# Varying a nanobody against Entamoeba profilin

The surface this nanobody covers on Entamoeba profilin, an actin-binding protein, spans a helix near the start of the chain, the loop that follows it and a helix near the end. It offers exposed backbone alongside charged and nonpolar side chains. All structures and outcomes here are computed predictions, plausible but untested by experiment.

Target sequence: MTWQEYVDVELIGSGYCKSAVIIGMDGTENAVSLHCHLEKNEIANLISLFGDSKKRQTGMKIKLKGTGCIIQYGGDRTITAMSEKEDEGFVIVKTKQVIIVATYGDYMKEEQCLLVVEKLADYLIQKGF

Starting binder: QWQLVESGGGLVQAGGSLRLSCTASGFTFSDATMGWYRQTAGNEREWVAFINSEGGTHYADSVEGRFTISRDNAKNTVYLQMNSLKPEDTAVYYCAAYLIEEDSPLLTHYWGQGTPVTVSS

Predicted structure:
Amino acid sequence: MTWQEYVDVELIGSGYCKSAVIIGMDGTENAVSLHCHLEKNEIANLISLFGDSKKRQTGMKIKLKGTGCIIQYGGDRTITAMSEKEDEGFVIVKTKQVIIVATYGDYMKEEQCLLVVEKLADYLIQKGF
Amino acid sequence: QWQLVESGGGLVQAGGSLRLSCTASGFTFSDATMGWYRQTAGNEREWVAFINSEGGTHYADSVEGRFTISRDNAKNTVYLQMNSLKPEDTAVYYCAAYLIEEDSPLLTHYWGQGTPVTVSS
């Protein structure tokens, strides 16, 4: 399964991810769905957030997809955030080699989106990523 | 054990409409995300539309505004209403189901055998 197939089939095809991107720890976009492109500075900031727990505390601001967002949860491998307009949520999960970013909204619940992304992350870790 | 049976395909003139149906058995339909894919000869299968267990829908840009996906959980059936059809919509249309299962690391995927749609100019 290619990186693009993980996005299109396992994330988007689940019905609980509105858009998604998988980025490498080197800052490259390995795969992206429509409407989930991240700017290079946004990618660099995400990578730095996982390196410093003080930067990912609840209530901290980040920019994603050009939109201001508020961190709802900032754990060691998992960050969740909500757009300031509260119309789009973000689930962000890090493995050893990649960061998975998925969005939800429009009859998608955070818990279902999170479940799908966390299962993919566990699978990728088992595969050595 | 499980089955996905598509129907409603056929020949239609450009500008016309078709309604595809897919009836499911052998898994909990109401928990599944249902979707449609299509494939033209010599090309990869492309997704068309999805509807999740809570009724949320997503469409490919090429069909948004023309196609409508819906579901009837009492009949274990998903529908694709295709309006304003164009010759480029000609393809084999596949019903798909995706289910999160606790003992599987990835989604469980179910595929129908496909129903051909031809849109003549």

Numbering is sequential along each chain and follows no antibody scheme. Every mutation is in the binder, whose binding loops are CDR1, CDR2 and CDR3. Each variant is built from and compared with the working design, the best so far, which only an improvement replaces.

## I100L/H109P

Problem: Would I100L/H109P be considered an affinity-maturing change?

Solution: No, it erodes predicted affinity. In CDR3, I100 nestles against target Y16, L115, V116 and K119, while H109 hydrogen-bonds to target E10. The variant cannot be placed reliably. Leucine branches differently and proline cannot donate a hydrogen bond, so either could be responsible.

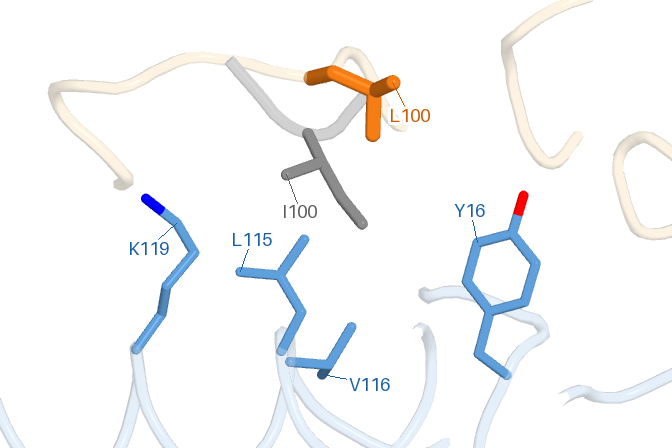
I100L laid onto the earlier design's pose, with the old side chain gray, the new one orange and target Y16, L115, V116 and K119 blue. Each close-up shows one of several predicted models, with close polar atoms joined by dashes; the discussion ignores those that don't recur across predictions.

## S104T/L107F

Problem: Will S104T/L107F let the binder engage the target more strongly?

Solution: No, less strongly, by prediction. These CDR3 residues hydrogen-bond through their backbones, S104 to target K119 and L107 to target E10. The variant's position is uncertain, but bulkier side chains may disturb that close approach.

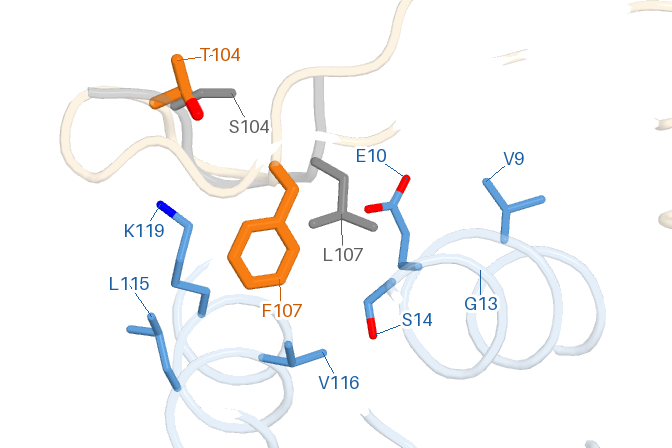
S104T/L107F near target E10, S14 and K119.

## H109R

Problem: Does H109R represent an improvement in binding?

Solution: No; predicted binding is essentially unchanged, so histidine stays. Arginine turns this CDR3 position's hydrogen bond with target E10 into a salt bridge and leans on target V9. Either polar side chain seems to suit the acidic partner.

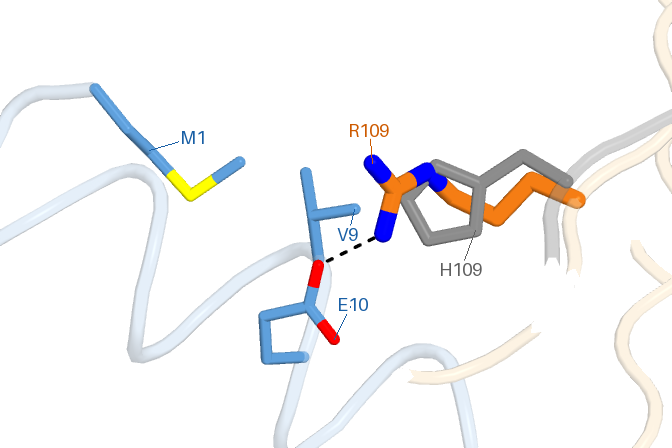
H109R near target V9 and E10.

## H58N

Problem: Does H58N reduce how well the binder holds onto the target?

Solution: No, the predicted hold becomes firmer, and H58N joins the working design. In CDR2, histidine rests against target K18, whereas asparagine hydrogen-bonds to that residue's backbone. The compact amide probably fits this piece of strand better.

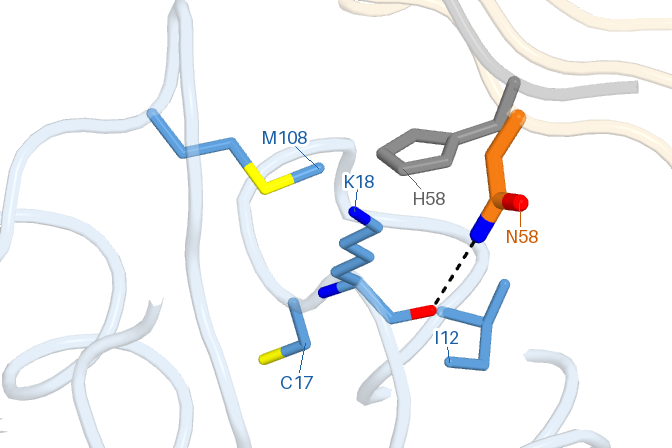
H58N near target C17 and K18.

## N52R

Problem: N52R: keep or toss, binding-wise?

Solution: Toss; predicted binding worsens sharply. N52 in CDR2 hydrogen-bonds to the backbones of target G15 and Y107 and lies against target G15 and Y16. No dependable arrangement emerges for arginine, which is probably too long for this niche.

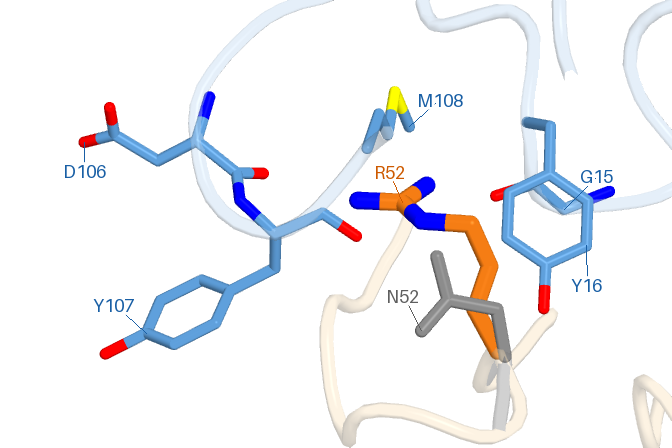
N52R laid onto the earlier design's pose, near target G15, Y16 and Y107.

## N52M

Problem: Would N52M mature the binder's affinity?

Solution: No, it severely erodes predicted affinity, again leaving the placement unresolved. Methionine lacks the amide that bonds to target G15 and Y107. Since a neutral replacement also fails, the site likely depends on asparagine's size and bonding geometry.

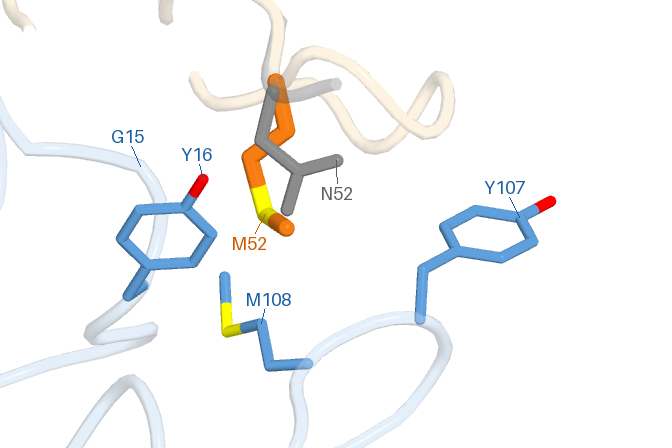
N52M near target G15, Y16 and Y107.

## E54W/P105I

Problem: Will E54W/P105I make the binder engage more strongly?

Solution: No, less strongly in the model. In the working design, CDR2's E54 grazes target Y107, and CDR3's P105 grazes target K119 and Y123. Tryptophan settles against target Y16 and K109, and isoleucine against target Y123. However, binder L107 loses its backbone hydrogen bond to target E10, which may outweigh the extra packing.

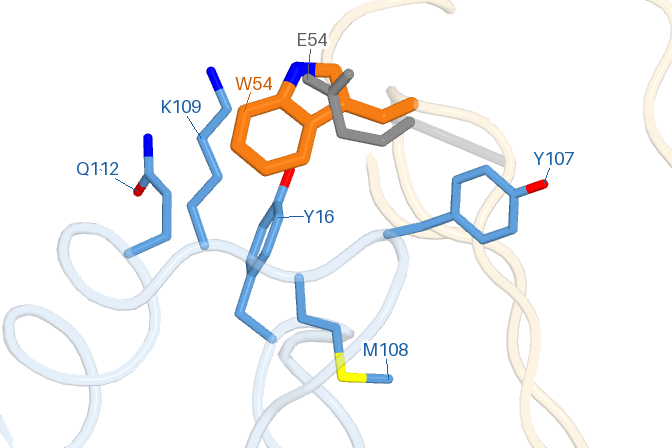
E54W near target Y16, Y107 and K109.

## Y98Q/L107Y

Problem: Does the Y98Q/L107Y variant improve binding?

Solution: No, it is a large predicted regression. In CDR3, Y98 rests on target G13, while L107 lies against target E10 and S14. A tyrosine at binder position 107 might crowd this helix, but the variant has no trustworthy structure, and neither mutation can be singled out.

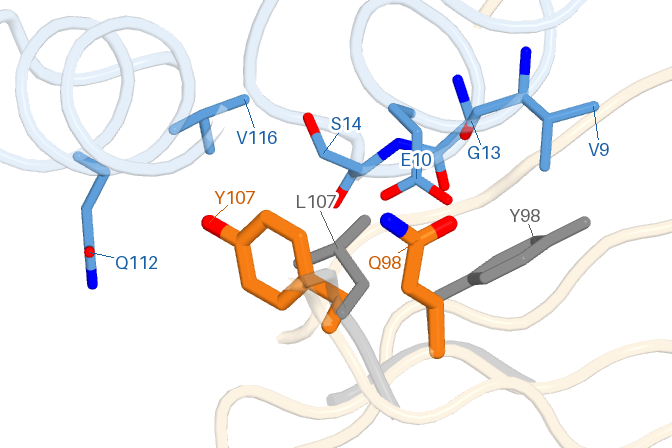
Y98Q/L107Y near target E10, G13 and S14.

## Y98I

Problem: Does Y98I loosen the binder's hold?

Solution: No, the modelled hold becomes firmer, and Y98I is carried forward. Tyrosine presses on target G13, while isoleucine only brushes G13 and S14. Elsewhere, binder P105 gains contact with target Y123, but binder L106 parts from target L120 and binder H109 loses its hydrogen bond to target E10. These contacts do not clearly explain the gain.

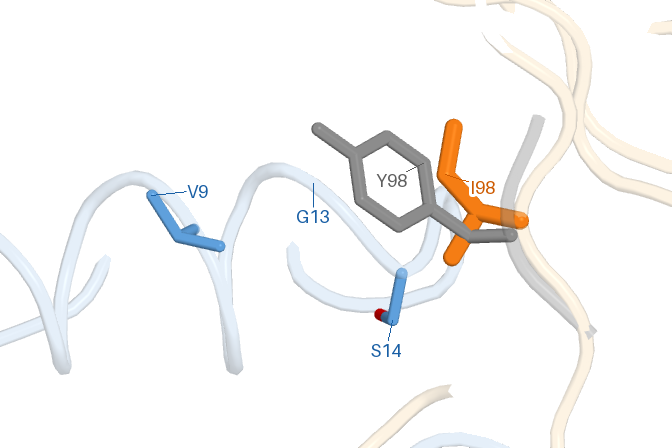
Y98I near target G13 and S14.

## S53V/I98N

Problem: S53V/I98N: keep or toss?

Solution: Keep; predicted binding improves, and both mutations enter the working design. In CDR3, N98 sits against target G13 and hydrogen-bonds to its backbone, which glycine leaves accessible. In CDR2, valine gives up serine's hydrogen bond to target Y16, but neighbouring binder E54 forms one and packs against target Y16 and K109. Either rearrangement could account for the gain.

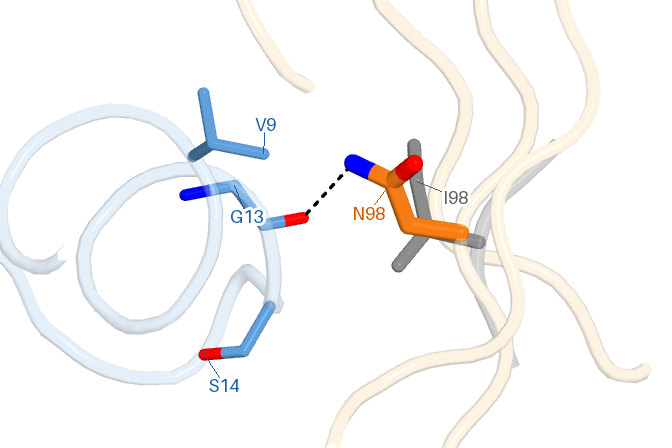
I98N near target G13 and S14.

## F50N

Problem: Would F50N count as affinity-maturing?

Solution: No, predicted affinity stays about flat, so F50 remains. This CDR2 ring covers target I12 and G13, whereas asparagine hydrogen-bonds to the backbone of target I12. Binder Y37 gains a bond to the backbone of target D8, while binder E54 and E102 lose their links to target K109 and K119, respectively. The trades appear to cancel.

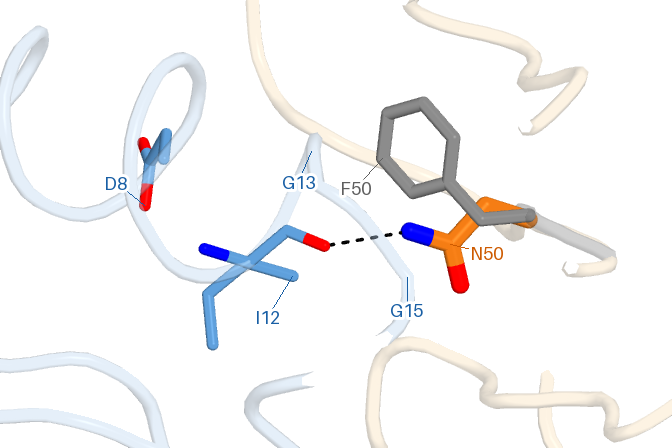
F50N near target D8, I12 and G13.

## F50I/N52W

Problem: Will F50I/N52W strengthen engagement with the target?

Solution: No, engagement is predicted to be far weaker, with no credible binding position. CDR2 loses both the ring over target I12 and G13 and the amide bonded to target G15 and Y107. The earlier losses at binder N52 make bulky tryptophan a suspect, though F50I may contribute.

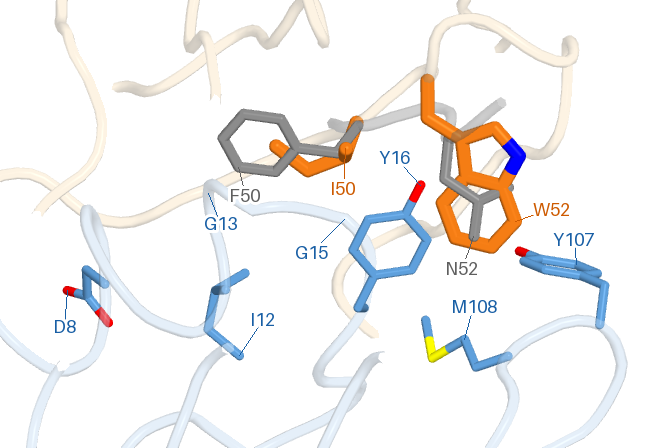
F50I/N52W near target I12, G13, G15 and Y107.

## V53P/E54F

Problem: Is V53P/E54F an improvement in binding?

Solution: No; computed binding is about the same, and the working design stands. In CDR2, proline meets target Y16 more fully than valine does. Phenylalanine retains glutamate's packing against target Y16 and K109 but loses its hydrogen bond and salt bridge. Nonpolar contact may compensate for those polar bonds.

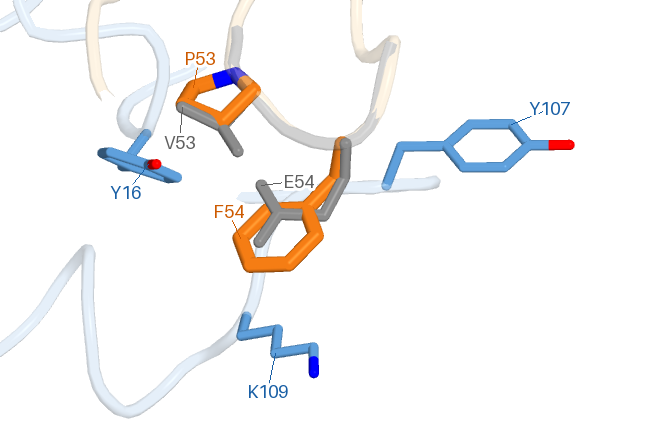
V53P/E54F near target Y16 and K109.

## H109F

Problem: Does H109F reduce the binder's hold on the target?

Solution: Yes, the predicted hold is greatly reduced. In the working design, H109 touches target V9 and again hydrogen-bonds to target E10; phenylalanine keeps only the V9 contact. Binder framework residues W47 and D61 also let go of target D8 and H35, respectively. Since Y98I improves despite losing the E10 bond, the likelier costs are a nonpolar ring beside an acid and these wider shifts.

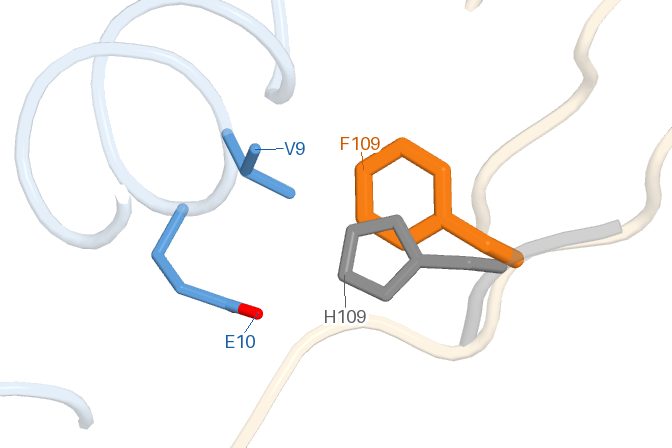
H109F near target V9 and E10.

## T33L/S104A

Problem: T33L/S104A: keep or toss, binding-wise?

Solution: Toss; expected binding is far worse, and the variant's placement is unclear. T33 in CDR1 hydrogen-bonds to the backbone of target S14, which leucine's side chain cannot do. Alanine could in principle preserve S104's backbone bond to target K119, so T33L looks more disruptive, though it is not tested alone.

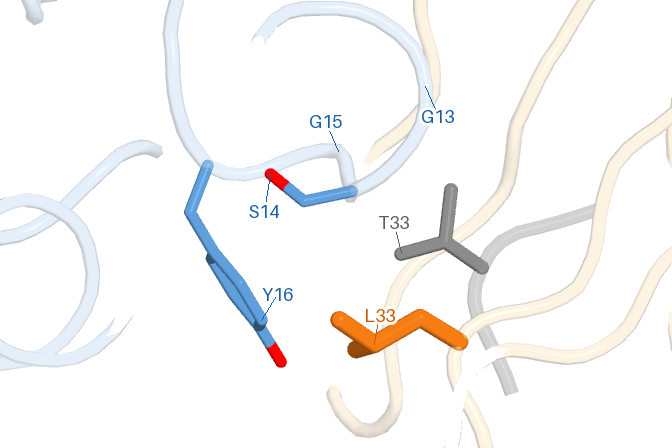
T33L near target S14 and G15.

## L107P

Problem: Would L107P be an affinity-maturing mutation?

Solution: No, predicted affinity falls steeply. L107 in CDR3 lies against target E10 and S14 and bonds to E10 through its backbone; proline merely skims E10. Binder N52 also loses its bond to target Y107. Proline's missing backbone NH and rigid ring probably unsettle the fit.

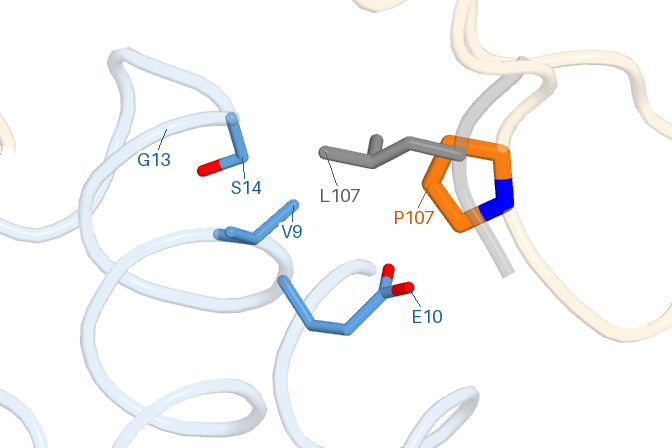
L107P near target E10 and S14.

## The final design: S53V/H58N/Y98N

The best design overall carries S53V/H58N/Y98N. It is predicted to bind far better than the start, and its interface is modelled with confidence.

Final binder: QWQLVESGGGLVQAGGSLRLSCTASGFTFSDATMGWYRQTAGNEREWVAFINVEGGTNYADSVEGRFTISRDNAKNTVYLQMNSLKPEDTAVYYCAANLIEEDSPLLTHYWGQGTPVTVSS

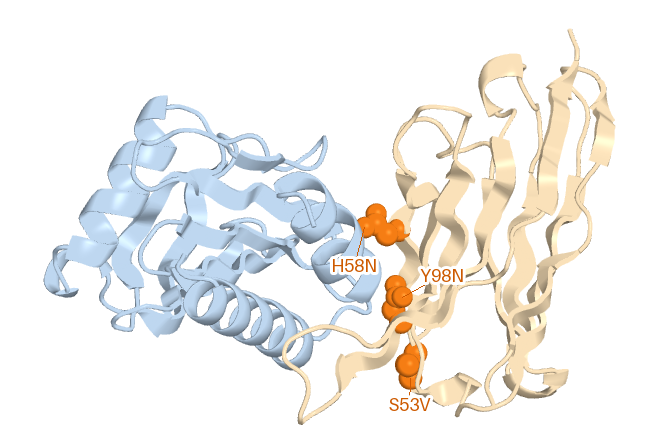
The whole final complex, with the target pale blue, the binder pale orange and the side chains changed by S53V/H58N/Y98N as orange spheres.

## What this target wants from a binder

The predictions favor compact polar side chains that reach the target's exposed backbone: binder T33 at target S14, N52 at G15 and Y107, N58 at K18, and N98 at G13.

They also favor a closely fitted CDR3. Nonpolar binder I100 covers target Y16, L115 and V116, and binder P105 and L106 meet target Y123. The loop's backbone bonds to target K119 and E10, while histidine or arginine at binder position 109 gives E10 a polar partner.

CDR2 has some latitude, accepting phenylalanine or asparagine at position 50 and the paired V53P/E54F change. The predictions argue against longer side chains at binder position 52, proline at 107 and phenylalanine at 109. Paired mutations also suggest caution with binder T33, I100 and S104.